# Side-chain swaps in a nanobody against a bacterial sulfur relay protein

The target was a bacterial sulfur relay protein of the TusE/DsrC/DsvC family. Its site combined an exposed strand, a loop bearing acidic residues, and a helix presenting tryptophan, aspartate and arginine.

Target sequence: MKVGGEDMAYHVRLKDKRYLLTEKDYLVNVEAWDSEIRDWLADRVGVELAQEHLDAIEFIRNTYTKRKTHPNPRVIAANLAKKYGPDKGSLRHFYSLFPKGVQQAFAIAGVPMQGFCF

Starting nanobody: DVQLVESGGGLVQPGGSLRLSCAASGRTSGLYNMGWFRQAPGKEREFIGAIDWISNSEYYALSEYGRFTISRDNSKNTLYLQMNSLRPEDTAVYYCAASTSRRRITVENADYWGQGTLVTVSS

Co-folded model of the target and the binder:
Amino acid sequence: MKVGGEDMAYHVRLKDKRYLLTEKDYLVNVEAWDSEIRDWLADRVGVELAQEHLDAIEFIRNTYTKRKTHPNPRVIAANLAKKYGPDKGSLRHFYSLFPKGVQQAFAIAGVPMQGFCF
Amino acid sequence: DVQLVESGGGLVQPGGSLRLSCAASGRTSGLYNMGWFRQAPGKEREFIGAIDWISNSEYYALSEYGRFTISRDNSKNTLYLQMNSLRPEDTAVYYCAASTSRRRITVENADYWGQGTLVTVSS
Repeated sequence: MKVGGEDMAYHVRLKDKRYLLTEKDYLVNVEAWDSEIRDWLADRVGVELAQEHLDAIEFIRNTYTKRKTHPNPRVIAANLAKKYGPDKGSLRHFYSLFPKGVQQAFAIAGVPMQGFCF
Repeated sequence: DVQLVESGGGLVQPGGSLRLSCAASGRTSGLYNMGWFRQAPGKEREFIGAIDWISNSEYYALSEYGRFTISRDNSKNTLYLQMNSLRPEDTAVYYCAASTSRRRITVENADYWGQGTLVTVSS
């Protein structure tokens, strides 16, 4: 499970399950993702999860499951606007949810980051 | 404003066990991570494992295969390292470290270090 030789730096134990993480704190196995590792990752990147965050994360994971791609912030915001209205669909609102950018959302969503920035 | 004091090091035979302790004192309320590192002669200081002080979750270096267990005393600011099935290659100075970063603790981001305790595994 290597991308550029920087993968699989450590594992964390949450309850009775082990999660393998890269040196940059991304989940190695997308299928091991659950609410325990989601919450742990959110805490470590400094994001307090609310329902809007969870909806964005679900969209990201569904996009990966169906298309094997990652949506950009504009696409994520447009999806949020469908549920919450056009005021919530702006890039400004997206960055209020994920202040350090979409990489925070991908990390919490536990989607593979192969070929992305290290 | 945080002091870390390791204890419990010493000489142990191969196959033996040893428990190290790290007592934290001072302004410990700002700590997010506490963990154990070691440095064998002629080698770089390396990560063993740590506890996320917020969630109490344990995390370990990939090279660690369950011989070492990290735990925390809930009533005190004391971190433990239980070492089992010790081998001569485990001979090193063992260090306790703490950080105020939410990120996993590393040699580079640790804010506080103990003085270390020597563990010698020899027949």

Numbering runs sequentially along each chain, without an antibody scheme. At the start, the binder's CDR2 loop and adjoining framework paired backbone to backbone with target His11 and Arg13. CDR1, CDR2 and CDR3 converged on target Arg44 in the helix, and CDR3 also reached target Glu23 and Asp25 in the loop.

All structures and outcomes here were predicted by a model, and although plausible, they were not verified by experiment. Each variant was made by swapping residues in the parent sequence, meaning the best nanobody up to that point.

Variant 1. The S55Y, R102T and R104F variant looked like a far worse binder than the parent sequence in the predictions. Binder Arg102 had formed a salt bridge with target Asp43, and binder Arg104 with target Glu23 and Asp25, while binder Ser55 had only grazed target Trp40. The variant could not be placed reliably. Removing positive charge opposite acidic residues was a plausible cause.

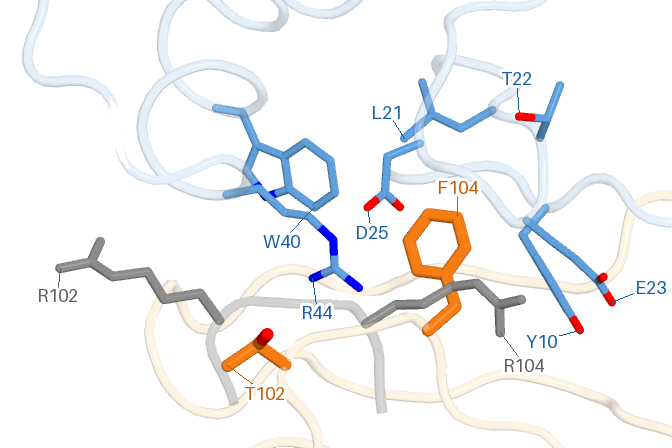
R104F and R102T, with old side chains in gray, new ones in orange, and target residues including Tyr10, Glu23, Asp25 and Arg44 in blue. Each close-up shows one of several predicted models, with close polar atoms joined by dashes; some don't hold up in repeat predictions, and the text doesn't count them.

Variant 2. N33S, E58L and Y59R were predicted to weaken binding greatly. Binder Asn33 had hydrogen-bonded to target Arg44, binder Glu58 had paired its backbone with target Arg13, and binder Tyr59 had rested against target Tyr10 and Val12. No dependable complex emerged. A charged arginine may have suited that largely nonpolar patch poorly, though its effect was not isolated.

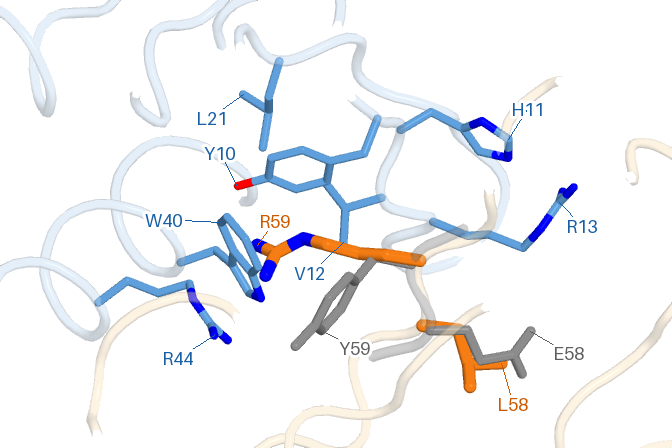
Y59R and E58L near target Tyr10, Val12 and Arg13, with the variant laid onto the earlier design's pose.

Variant 3. For N33D with S55R, the predicted direction of binding was upward. Binder Asp33 turned the hydrogen bond to target Arg44 into a salt bridge, adding charge with little change in shape. The long binder Arg55 lay against target Asp39 and Trp40 and hydrogen-bonded to the Asp39 backbone. Together these gains apparently outweighed a lost salt bridge between binder Arg103 and target Asp25. Both swaps entered the parent sequence.

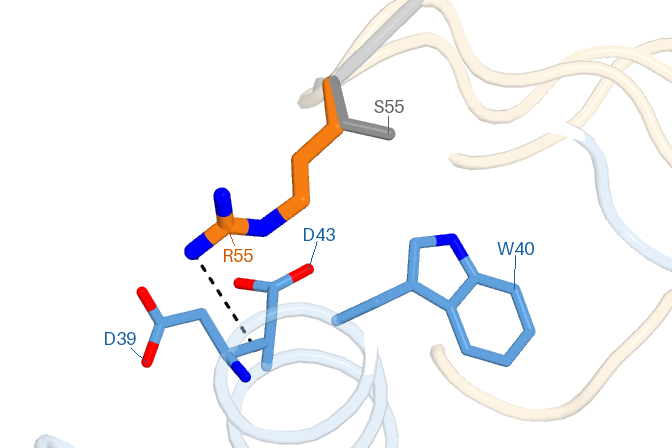
S55R beside target Asp39, Trp40 and Asp43.

Variant 4. The E58A and R103G variant was modelled as a much poorer binder than the parent sequence. Binder Ala58 kept the backbone pairing with target Arg13 but lacked the salt bridge that glutamate made in this parent. Binder Gly103 retained its backbone hydrogen bond to target Arg44, while binder Arg102 lost its own. Lost charge pairing and a more flexible CDR3 could both have contributed.

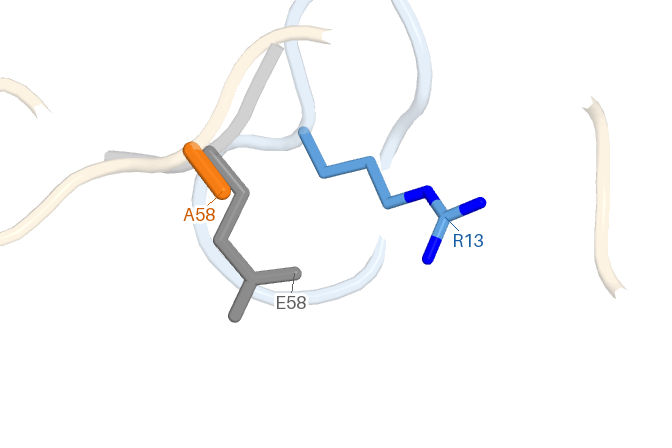
E58A opposite target Arg13.

Variant 5. D33G sharply weakened predicted binding. Glycine removed the carboxylate that had paired with target Arg44, and the nanobody's position became uncertain. This lone swap pointed to the value of binder Asp33, probably for its salt bridge, although glycine might also have loosened CDR1.

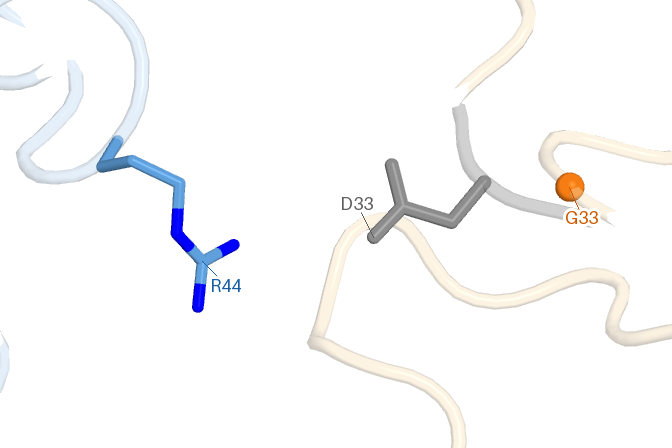
D33G next to target Arg44.

Variant 6. With S57V, computed binding moved strongly upward. Binder Ser57 had hydrogen-bonded to target Trp40, whereas valine nestled against target Leu14 and Trp40. Binder Tyr59 also gained contact with that tryptophan. Covering these hydrophobic side chains was probably worth more than a hydrogen bond that had to compete with water. Val57 was carried forward.

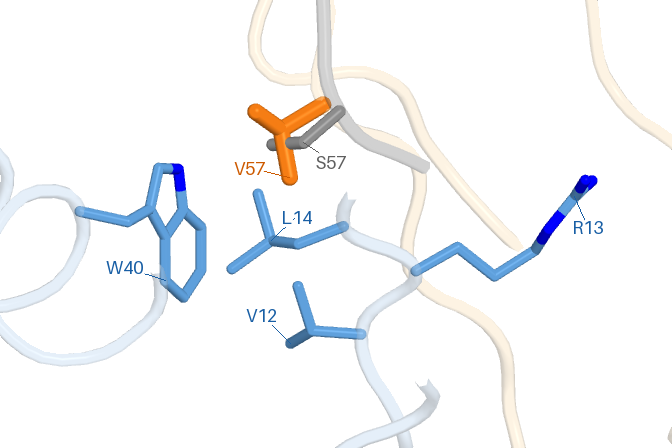
S57V among target Val12, Arg13, Leu14 and Trp40.

Variant 7. The D52N, R55M and V57S variant looked worse than the parent sequence in the model. Binder Asp52 had hydrogen-bonded to target Trp40 and paired with target Arg44, but asparagine only brushed them. Binder Met55 stayed against the helix without the salt bridge that arginine by then made to target Asp43, and binder Ser57 gave up valine's hydrophobic contacts. Any relief of repulsion between binder Asp52 and target Asp43 seemed insufficient to compensate.

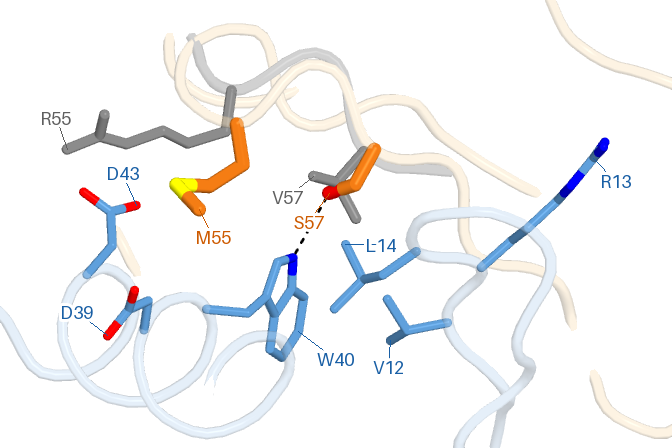
V57S and R55M near target Leu14, Asp39, Trp40 and Asp43.

Variant 8. W53L with E58D had essentially no effect on predicted binding. Neither tryptophan nor leucine at binder position 53 engaged the target consistently. The shorter binder Asp58 preserved the backbone pairing and salt bridge with target Arg13 and sat snugly against it. Binder Arg104 gained contact with target Glu23, while binder Tyr59 left target Trp40. The main chemistry was conserved, and the parent sequence stayed unchanged.

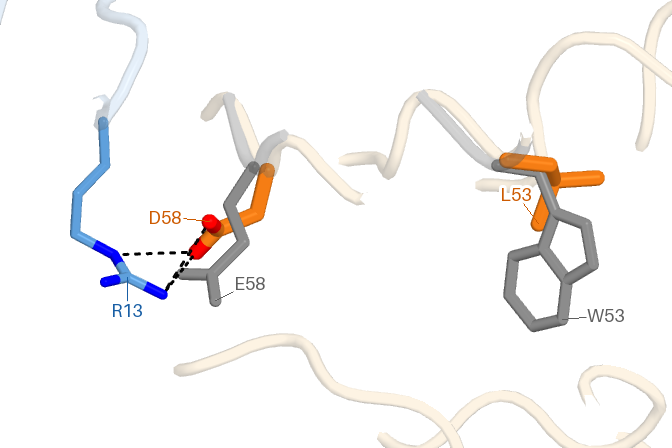
E58D and W53L, shown with target Arg13.

Variant 9. For Y32S, M34I and E58D, expected binding moved upward. Binder Ser32 only skimmed target Arg44, binder position 34 remained without lasting contact, and binder Asp58 behaved as in variant 8. Binder Arg103 regained its salt bridge to target Asp25, although binder Arg102 approached the like charge of target Arg44 and binder Tyr59 left target Trp40. These contacts did not clearly explain the gain; the CDR1 swaps may have adjusted loop shape. All three swaps were kept.

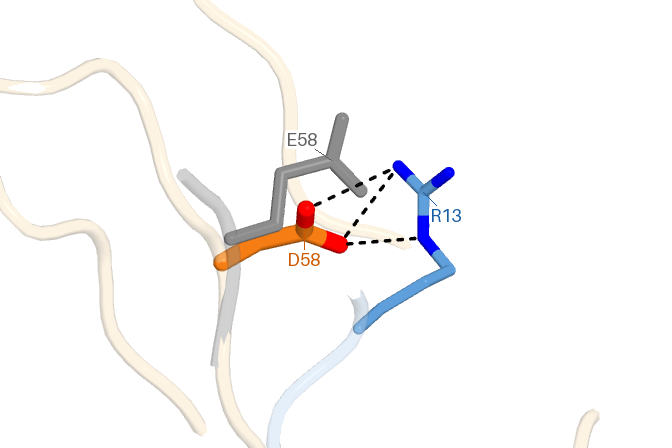
E58D beside target Arg13.

Variant 10. The D33Q and D58E variant was predicted to be a far worse binder than the parent sequence. It had no trustworthy placement on the target. Glutamate at binder position 58 had paired with target Arg13 in earlier parents, so suspicion fell mainly on binder Gln33, which was longer than aspartate and had no charge to offer target Arg44.

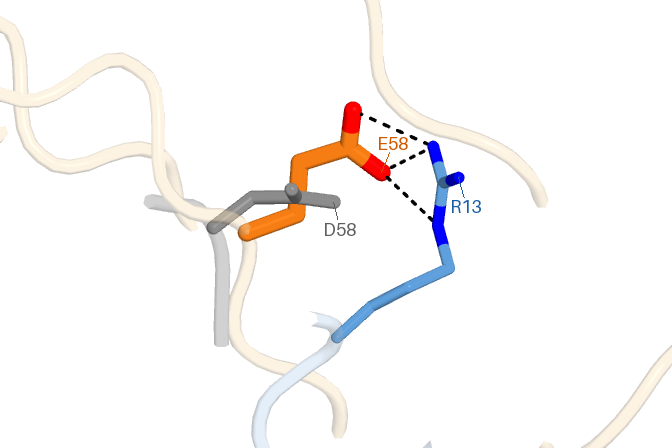
D58E alongside target Arg13.

Variant 11. D52F, R103N and R104N greatly weakened modelled binding. Binder Phe52 leaned on target Arg44 without aspartate's polar bonds, and binder Asp33 lost its salt bridge there too. Binder Asn103 dropped the pairing with target Asp25. Binder Asn104 stayed against target Tyr10 and added a hydrogen bond to target Arg44, but neutral contacts seemed a poor substitute for charge pairs.

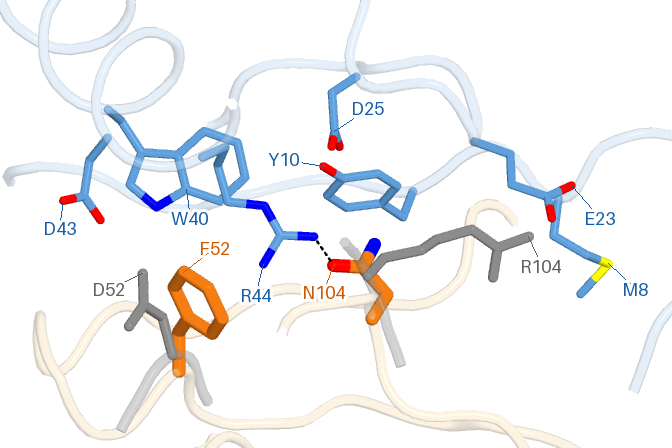
R104N and D52F with target Tyr10, Trp40, Asp43 and Arg44.

Variant 12. For R55T with R102Y, the predicted direction of binding was downward. Each of these binder arginines had formed a salt bridge with target Asp43 and lain along the helix. Binder Thr55 scarcely reached target Trp40 and Asp43, and binder Tyr102 only grazed target Arg44. This part of the helix appeared to favor long, positive side chains.

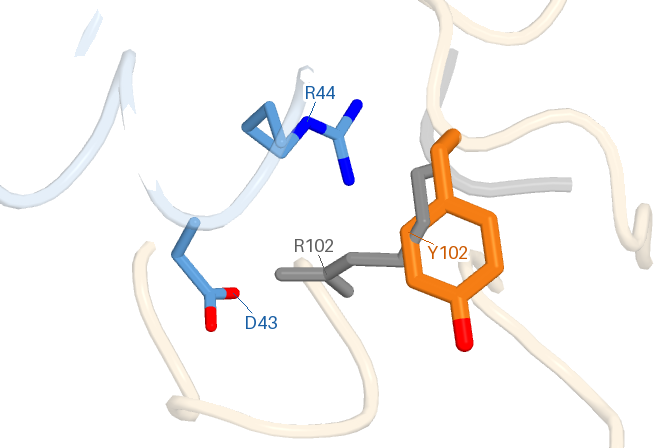
R102Y near target Asp43 and Arg44.

Variant 13. The R55F and V57S variant looked much worse than the parent sequence in the predictions. Binder Phe55 covered target Leu14, Trp40 and Asp43 but could not form arginine's salt bridge. Binder Ser57 again traded hydrophobic contact for a hydrogen bond to target Trp40. Given variant 6, losing valine probably accounted for part of the decline.

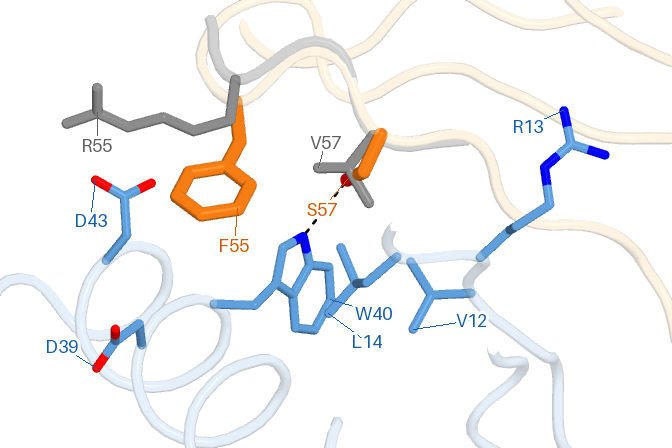
R55F and V57S facing target Leu14, Trp40 and Asp43.

Variant 14. Y59F with R103S left computed binding about the same. Binder Phe59 kept the contacts with target Tyr10 and Val12 and added target Trp40, suggesting that tyrosine's hydroxyl was dispensable. Binder Ser103 lost the salt bridge to target Asp25 and the backbone hydrogen bond to target Arg44. Either those mattered little or the swaps offset each other. Neither swap was kept.

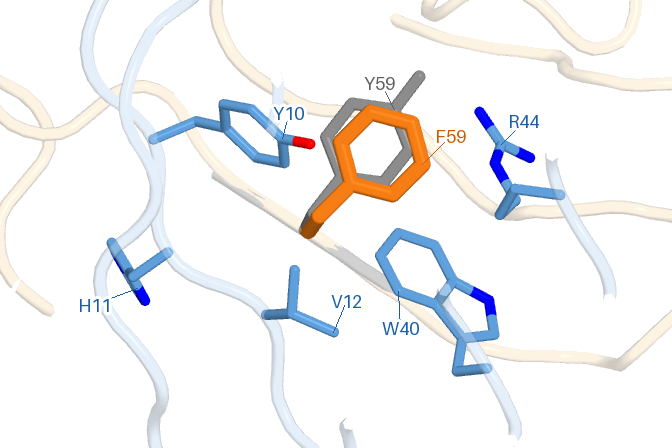
Y59F beside target Tyr10, Val12 and Trp40.

Variant 15. With D33N, V57T and I105L, predicted binding fell steeply. The model found no reliable arrangement of the complex. Binder Asn33 removed a charge facing target Arg44, and binder Thr57 introduced a hydroxyl where valine had met target Leu14 and Trp40. Both were likelier causes than the swap of binder Ile105, which had made no consistent target contact.

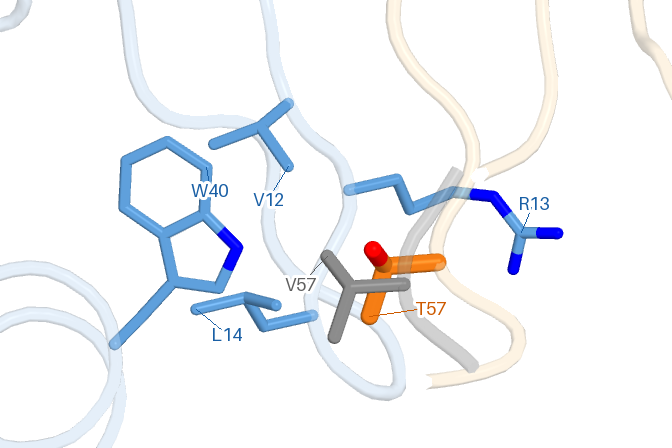
V57T near target Val12, Leu14 and Trp40.

Variant 16. The D33Q, V57W and R103Y variant was modelled as a far weaker binder than the parent sequence. Binder Trp57 spread across target Val12, Leu14, Trp40 and Arg44. However, binder Gln33 disengaged, binder Asp52 lost its bonds to target Trp40 and Arg44, and binder Tyr103 lacked the salt bridge to target Asp25. The bulky ring may have helped disrupt the charged cluster, and new contacts from binder Tyr60 and Arg104 did not rescue the design.

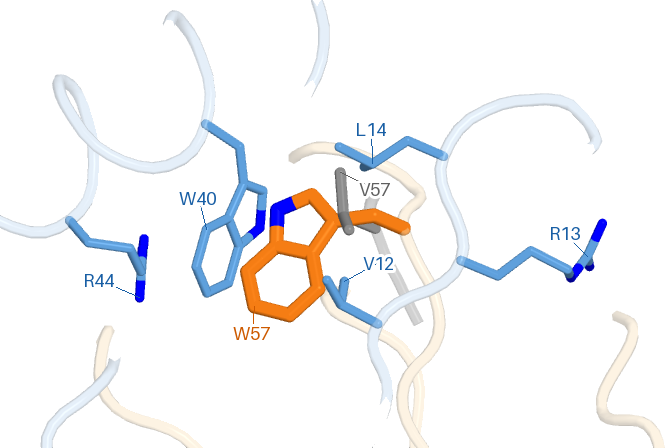
V57W among target Val12, Leu14, Trp40 and Arg44.

Variant 17. D33N, W53L and V57A were expected to weaken binding greatly. Binder Asn33 reduced the salt bridge with target Arg44 to a hydrogen bond, and the small binder Ala57 reached target Leu14 but not Trp40. Binder Leu53 stayed disengaged, while binder Arg55 shifted toward target Asp39. Lost charge and thinner hydrophobic cover were both plausible causes.

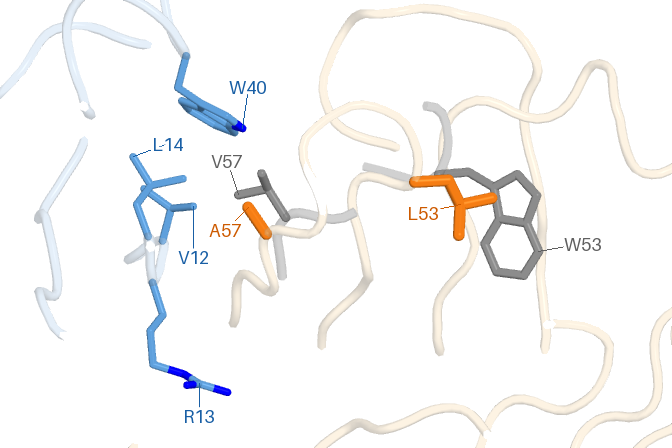
V57A and W53L, shown with target Val12, Leu14 and Trp40.

The best design overall was variant 9, carrying Y32S, N33D, M34I, S55R, S57V and E58D. It was predicted to bind far better than the starting nanobody, with a confidently modelled interface.

Final nanobody: DVQLVESGGGLVQPGGSLRLSCAASGRTSGLSDIGWFRQAPGKEREFIGAIDWIRNVDYYALSEYGRFTISRDNSKNTLYLQMNSLRPEDTAVYYCAASTSRRRITVENADYWGQGTLVTVSS

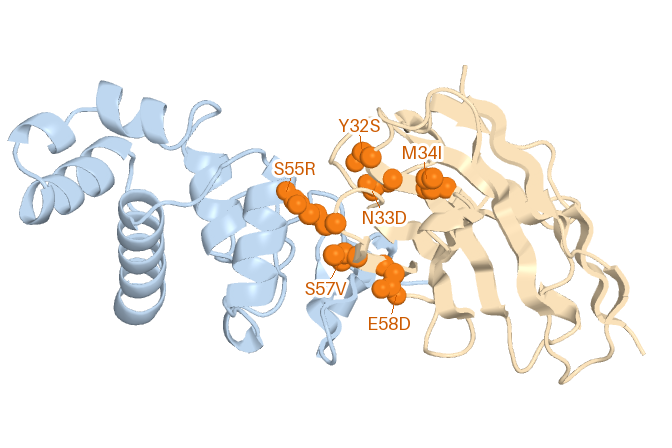
The whole final complex, with the target in pale blue, the binder in pale orange, and side chains that differ from the start as orange spheres.

Against this target, the predictions favored short acidic side chains at binder positions 33 and 52, facing target Arg44, and a compact hydrophobic valine at binder position 57, against target Leu14 and Trp40. Only positions 33 and 57 were tested alone, so the other preferences were less certain. These included arginines at binder positions 55 and 102 for target Asp43, either acid at position 58 for target Arg13, and an aromatic ring at position 59 over target Tyr10 and Val12, alongside backbone pairing with the target strand.

The predictions disfavored designs that neutralized the partners of target Arg44 or Asp43, or that made binder position 57 polar, smaller or much bulkier. Added aromatic contact did not make up for disrupting the charge pairs along the target helix.